Researcher: This site on odorant-binding protein 14, from Pentatomidae, mixes greasy leucines with charged side chains. How does a helical minibinder cover the former while accommodating the latter?

Target sequence: MLYIQLLFAVGLLSAHLASSANIEDALAACGKTFGVDAGTALLNAKDPAFLEKNKCYLACVIEKRDGFKADGSIDKEKDKQLLQEEEKLTENLKKKYLKATDDCDGSAKADKCETAYEYIKCKETKVAGN

Starting binder: SEEQKDRLTLIAIMLEIILKVAKKLAEKAKDEEPKERAKMKARIAKAFYRASEKLKDKVEKGGFPPEEKQQLNQAIERLRQQVKQELAKMQ

The two are predicted to dock like this:
């Protein structure tokens, strides 16, 4: 539940750039590619089994929103920028998500799918209070 | 409380995103052949109905006061009608 915003915040600001999609565009496009509807993704974002099964879907959403650096690592500055600009988040939620972004490892793994999975799994755990 | 306020905020954001994705998928379906468009319409309707059912479950189990629970359930029902309206525009 709480991690739905983290998945979407990675790419939210990208809606204002020619090369970036807003969150609904990313969810629609990646959902078509991987057969994952947005409702299923939003409601199961905290489920470890869903994350592990859908690693490349996670990477697709992050990439559509320019959330990766050229070396395949997570662009944490982009993630933080998106979090800070989300007007609908409470200040308490922003603090929790920003801390998770700082604490979780975004370094490139074997591929973008693994990178996305490990990063989102970590942030889910941190924001959930464990 | 701040925790309940945070949960309400997240549910509201999810509802908005779900509606926006439905609109995007409906627009994309207009580029398909009639048979494929009908398949996409049915899939979108089924997917968002299932999502709204899961949201209702989360509202029931969320420990919300009765008045907030009622407001959230009404918002979910409005979402269902809005998605139906967007899918109807595909014709």
């Amino acid at each position: 539940m709480l991690y739905i915003q983290l998945l979407f915040a990675v790419g939210l600001l990208s809606a204002h750039l020619a090369s970036s999609a807003n969150i609904e565009d990313a969810l629609a496009a990646c959902g078509k590619t991987f057969g994952v509807d947005a409702g299923t993704a939003l409601l199961n974002a905290k489920d470890p089994a869903f994350l592990e099964k859908n690693k490349c879907y996670l990477a697709c959403v992050i990439e559509k929103r320019d959330g990766f650096k050229a070396d395949g690592s997570i662009d944490k500055e982009k993630d933080k920028q998106l979090l800070q600009e989300e007007e609908k988040l409470t200040e308490n939620l922003k603090k929790k998500y920003l801390k998770a972004t700082d604490d979780c490892d975004g370094s490139a793994k074997a591929d973008k799918c693994e990178t996305a999975y490990e990063y989102i799994k970590c942030k889910e755990t941190k924001v959930a209070g464990n | 409380s701040e925790e309940q306020k945070d949960r309400l905020t997240l549910i509201a954001i999810m509802l908005e995103i779900i509606l926006k994705v439905a609109k995007k998928l409906a627009e994309k379906a207009k580029d398909e052949e009639p048979k494929e468009r009908a398949k996409m319409k049915a899939r979108i309707a089924k997917a968002f109905y299932r999502a709204s059912e899961k949201l209702k479950d989360k509202v029931e189990k969320g420990g919300f006061p009765p008045e907030e629970k009622q407001q959230l359930n009404q918002a979910i029902e409005r979402l269902r009608q809005q998605v139906k309206q967007e899918l109807a525009k595909m014709q």

Modeller: Each design mutates the reference, the best binder so far. Every structure and change in binding here is predicted, not measured.

Researcher: A51, in binder helix 2, rests on target G39. True or false: A51->S weakens predicted binding.

Modeller: False; it improves, and this becomes the reference. Serine keeps G39 and hydrogen-bonds to target D37 and the T40 backbone, so its small hydroxyl probably suits this polar spot.

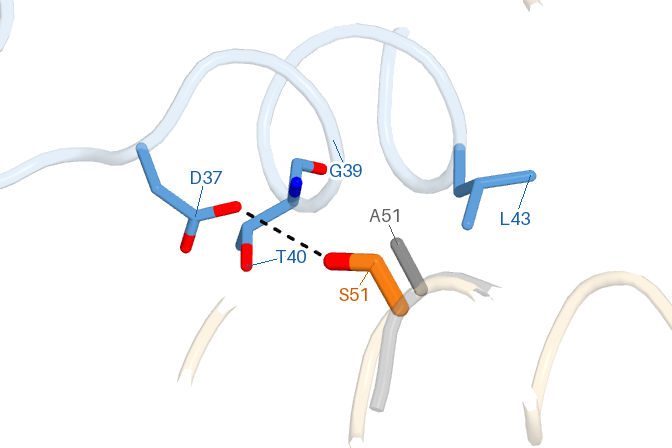
A51->S beside target D37, G39 and T40, with the old side chain gray, the new orange and target residues blue. Dashes in these pictures mark polar contacts in a single prediction; the discussion ignores those that don't recur across predictions.

Researcher: In binder helix 1, D6 hydrogen-bonds to target T90 and N92, and both D6 and L10 touch target L93. Assess whether D6->A with L10->I damages binding.

Modeller: Predicted binding suffers badly, so both are dropped. No reliable pose emerges. Lost hydrogen bonds or isoleucine's different shape could be responsible.

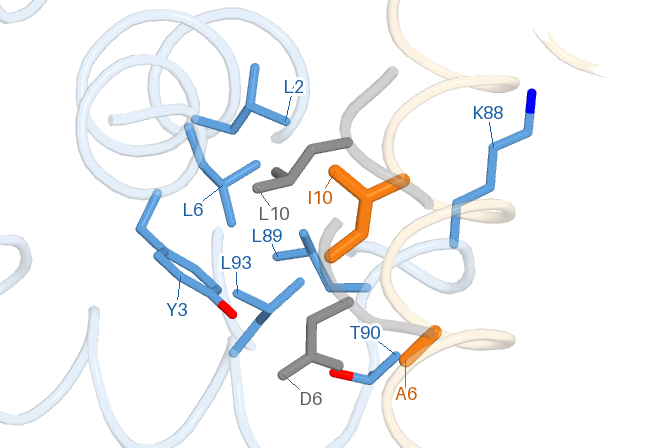
D6->A and L10->I, overlaid on the earlier pose, near target T90 and L93.

Researcher: Binder loop residue E32 grazes target K32. Should I expect E32->D to boost binding?

Modeller: No, expect little change; the reference stays. Aspartate makes no lasting contact, but the pose shifts and contacts form elsewhere, including binder M40 with target K32, perhaps compensating.

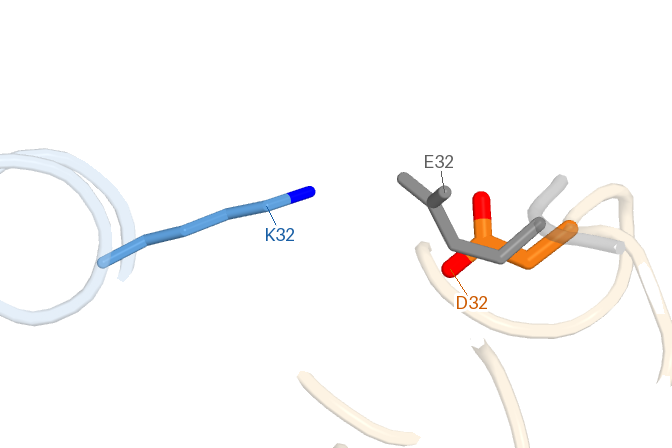
E32->D near target K32.

Researcher: Binder K28 has no steady partner, while K58 lies against target L43. True or false: K28->I with K58->R weakens predicted binding.

Modeller: False; it strengthens, and both are kept. I28 brushes target A28 and K32. R58 packs against target L2 and L43 and hydrogen-bonds to the L43 backbone. Arginine's reach may help, though the mutations aren't separated.

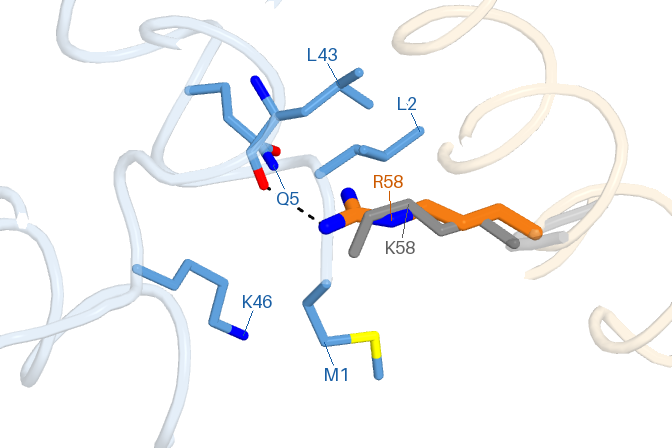
K58->R beside target L2 and L43.

Researcher: Binder L10 now touches target Y3, L6 and L93. Assess whether L10->I, I28->K and R58->Y, which also replace those two new residues, damage binding.

Modeller: They do, severely, in the prediction; none is kept. I10 retains only L93, K28 skims target A29, and Y58 loses its hold on the target. Both designs with I10 fare badly, but neither isolates it.

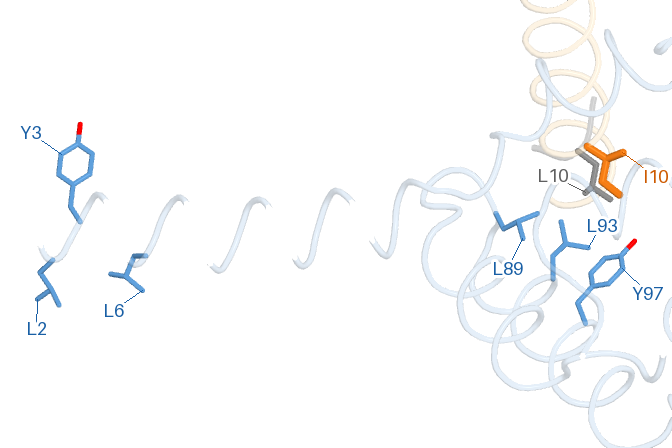
L10->I near target Y3, L6 and L93.

Researcher: Binder E3 contacts target Y3 and forms a salt bridge with K96; binder I11 touches target L2, and L55 target L43. Should I expect a boost from E3->P, I11->V and L55->R?

Modeller: No, expect a steep decline; the reference stands. The model finds no convincing pose. Proline removes a charge and a backbone donor, valine shortens a contact, and arginine puts charge against leucine; any could contribute.

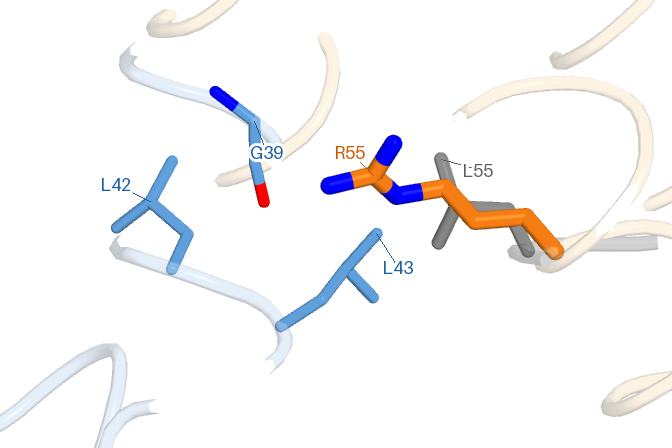
L55->R, overlaid on the earlier pose, near target L42 and L43.

Researcher: Binder I13 leans on target K88. True or false: I13->L lowers predicted affinity.

Modeller: False; it rises, giving a new reference. Leucine touches target E86 as well as K88, and binder I17 picks up target I23. Branching farther from the backbone probably fits better against those long side chains.

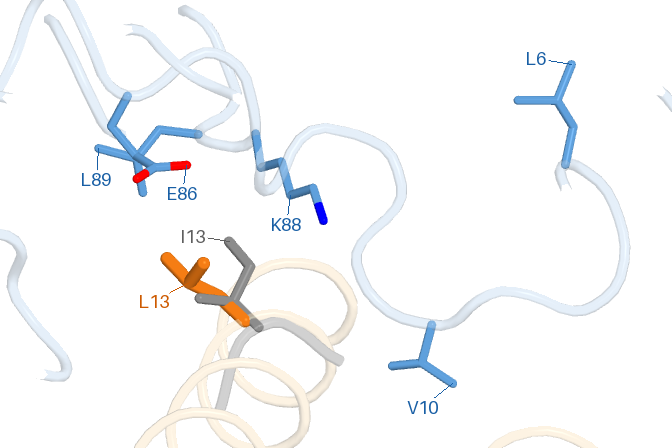
I13->L beside target E86, K88 and L89.

Researcher: Binder T9 touches target L89, T90 and L93; L10 touches target L93 and N130; A47 touches target D37. Assess whether T9->A, L10->M and A47->G damage binding.

Modeller: They don't; modelled binding improves, and all carry forward. A9 and G47 only graze the target, M10 keeps L93, and binder L13 and R43 gain target L89 and G35, respectively. Smaller side chains may let their neighbours settle closer.

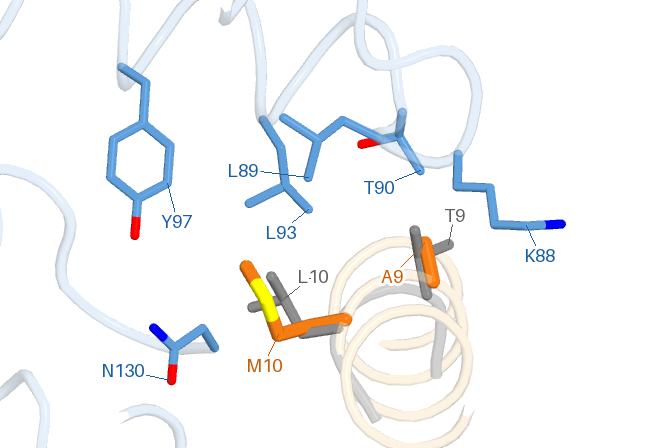
L10->M and T9->A near target L89, T90 and L93.

Researcher: V59, in binder helix 2, makes no stable target contact. Should I expect V59->I to boost binding?

Modeller: No, expect a decline; valine stays. Isoleucine doesn't engage the target either, and binder M10 even gains target Y97, so the contacts don't explain this.

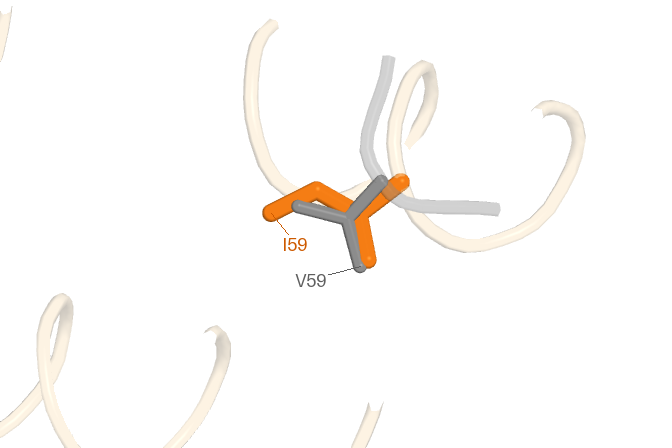
V59->I, with no target residue close enough to draw.

Researcher: Binder E16 forms a salt bridge with target K88, I17 touches target I23 and L42, and R43 touches target G35. True or false: E16->I, I17->V and R43->K weaken predicted binding.

Modeller: True, and greatly; they are discarded. I16 touches K88 without a salt bridge, V17 loses I23, K43 disengages, and binder L13 loses target L89. The losses probably add up.

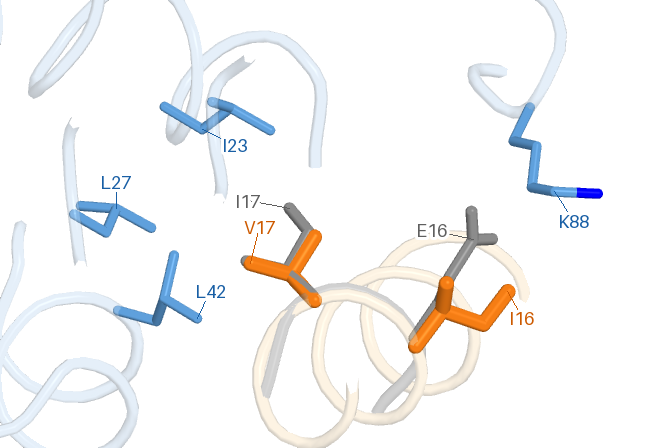
I17->V and E16->I near target I23, L42 and K88.

Researcher: Binder A9 skims target K88 and T90, while M14 covers target L42 and L43. Assess whether A9->L with M14->G damages binding.

Modeller: Computed binding drops sharply, so neither is kept. There is no dependable pose. Leucine may crowd the interface, while glycine removes hydrophobic cover and may loosen the helix.

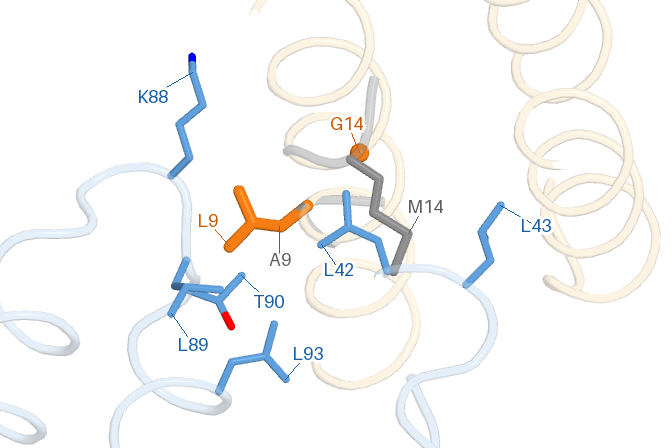
A9->L and M14->G, overlaid on the earlier pose, near target L42, L43, K88 and T90.

Researcher: Binder E16 still pairs with target K88. Should I expect E16->D to boost binding?

Modeller: No, expect about the same; glutamate stays. Aspartate touches K88 without the salt bridge, suggesting that the bridge itself is dispensable.

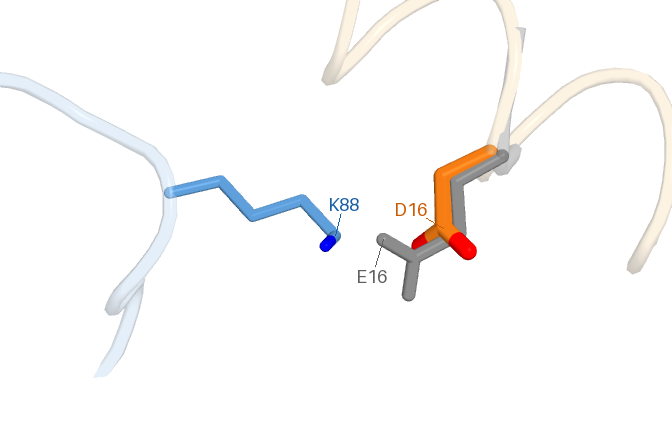
E16->D beside target K88.

Researcher: Binder I44 grazes target D37, R50 has no steady contact, and K54 touches target L43 and hydrogen-bonds to N44. True or false: I44->T, R50->E and K54->M weaken predicted binding.

Modeller: False; it improves, making this the reference. T44 still grazes D37, E50 brushes target T40, and M54 packs against L43 and N44. Binder S51 trades its hydrogen bonds for contact with L43, and binder E3 regains its bridge to target K96. More nonpolar cover on L43 may help, though no mutation is isolated.

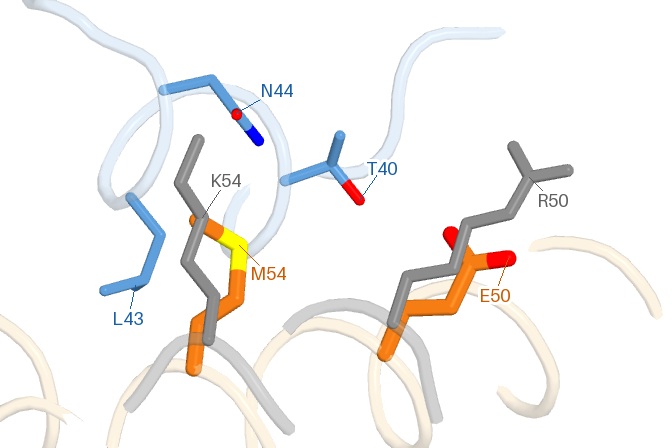
K54->M and R50->E near target T40, L43 and N44.

Researcher: Binder K5 just reaches target T90, M14 covers target L42 and L43, and A88, in helix 3, has no steady contact. Assess whether K5->E, M14->I and A88->E damage binding.

Modeller: They don't; predicted binding holds steady, and the reference is unchanged. E5 and E88 remain peripheral. I14 covers the same leucines, suggesting another sizeable hydrophobic residue can serve there.

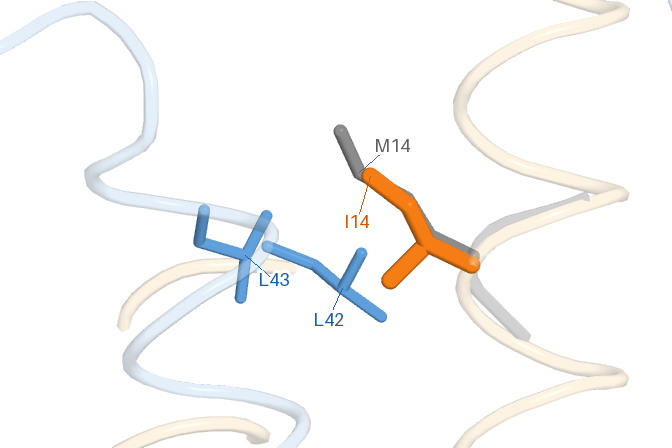
M14->I against target L42 and L43.

Researcher: Neither binder Q4 nor L87 steadily touches the target. Should I expect a boost from Q4->V with L87->I?

Modeller: No, expect no real change; neither is adopted. Both remain off the interface. Contacts lapse elsewhere, including binder E3's bridge to target K96, apparently at little cost.

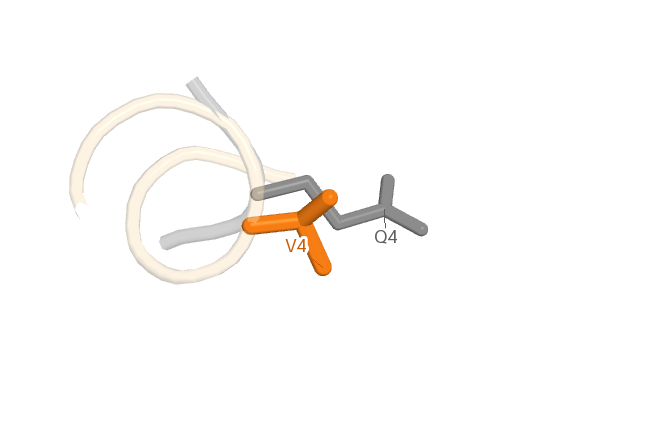
Q4->V, with no target residue close enough to draw.

Researcher: Binder E36 forms a salt bridge with target K32, M54 touches target L43 and N44, and L55 also touches L43. True or false: E36->Y, M54->Y and L55->M weaken predicted binding.

Modeller: True, by a wide margin; the reference stays. Y36 touches K32 without a salt bridge, Y54 swaps N44 for target M1, and M55 comes off L43. Binder I28 and E32 also lose target K32. Disruption of both patches probably contributes.

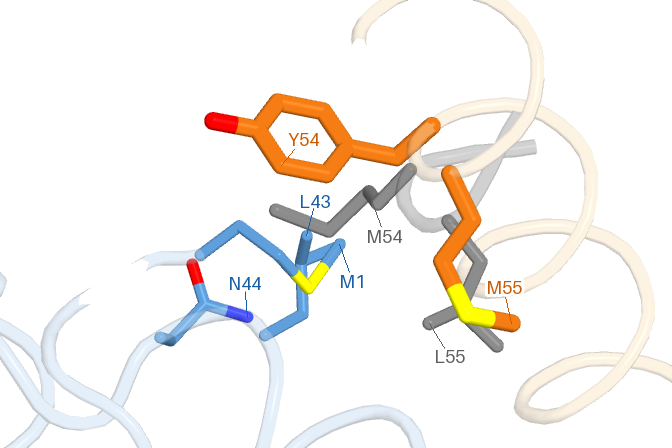
M54->Y and L55->M near target M1, L43 and N44.

Researcher: Which design is best overall?

Modeller: The one that adds I44->T, R50->E and K54->M to the earlier retained mutations. It has a confidently modelled interface and far better predicted binding than the start.

Final binder: SEEQKDRLAMIALMLEIILKVAKKLAEIAKDEEPKERAKMKARTAKGFYESSEMLKDRVEKGGFPPEEKQQLNQAIERLRQQVKQELAKMQ

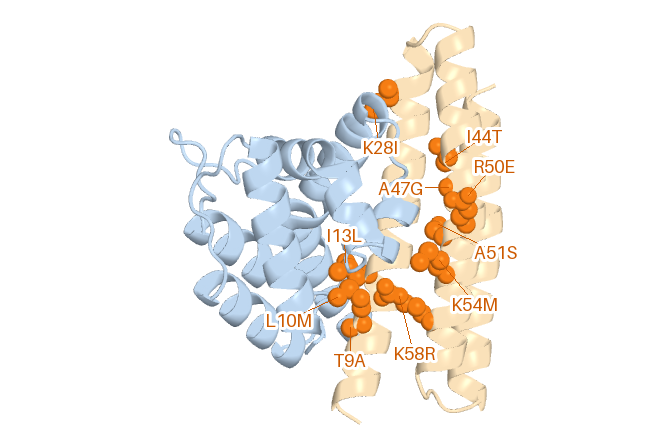
The final complex, with the target pale blue, the binder pale orange and side chains that differ from the start as orange spheres.

Researcher: What does this target want from a binder?

Modeller: The predictions favor hydrophobic cover from two helices. Binder M14, I17, M54 and L55 surround target L42 and L43, with R58 alongside. Binder V21 and L25 meet target A28, M10 covers target L93, and L13 lies along target E86, K88 and L89. Single mutations support leucine at binder position 13, serine at 51 and valine at 59; small residues at 9 and 47 have only joint support.

Polar partners line the edges: binder D6 with target T90 and N92, binder K24 with target D25, and binder E32 and E36 with target K32. Not every salt bridge appears essential.

The predictions disfavor combinations that strip cover from target L42 and L43, put bulk at binder position 9 or isoleucine at 10, or remove the hydrogen-bonding side chain at 6, though each warning rests on mutations made together.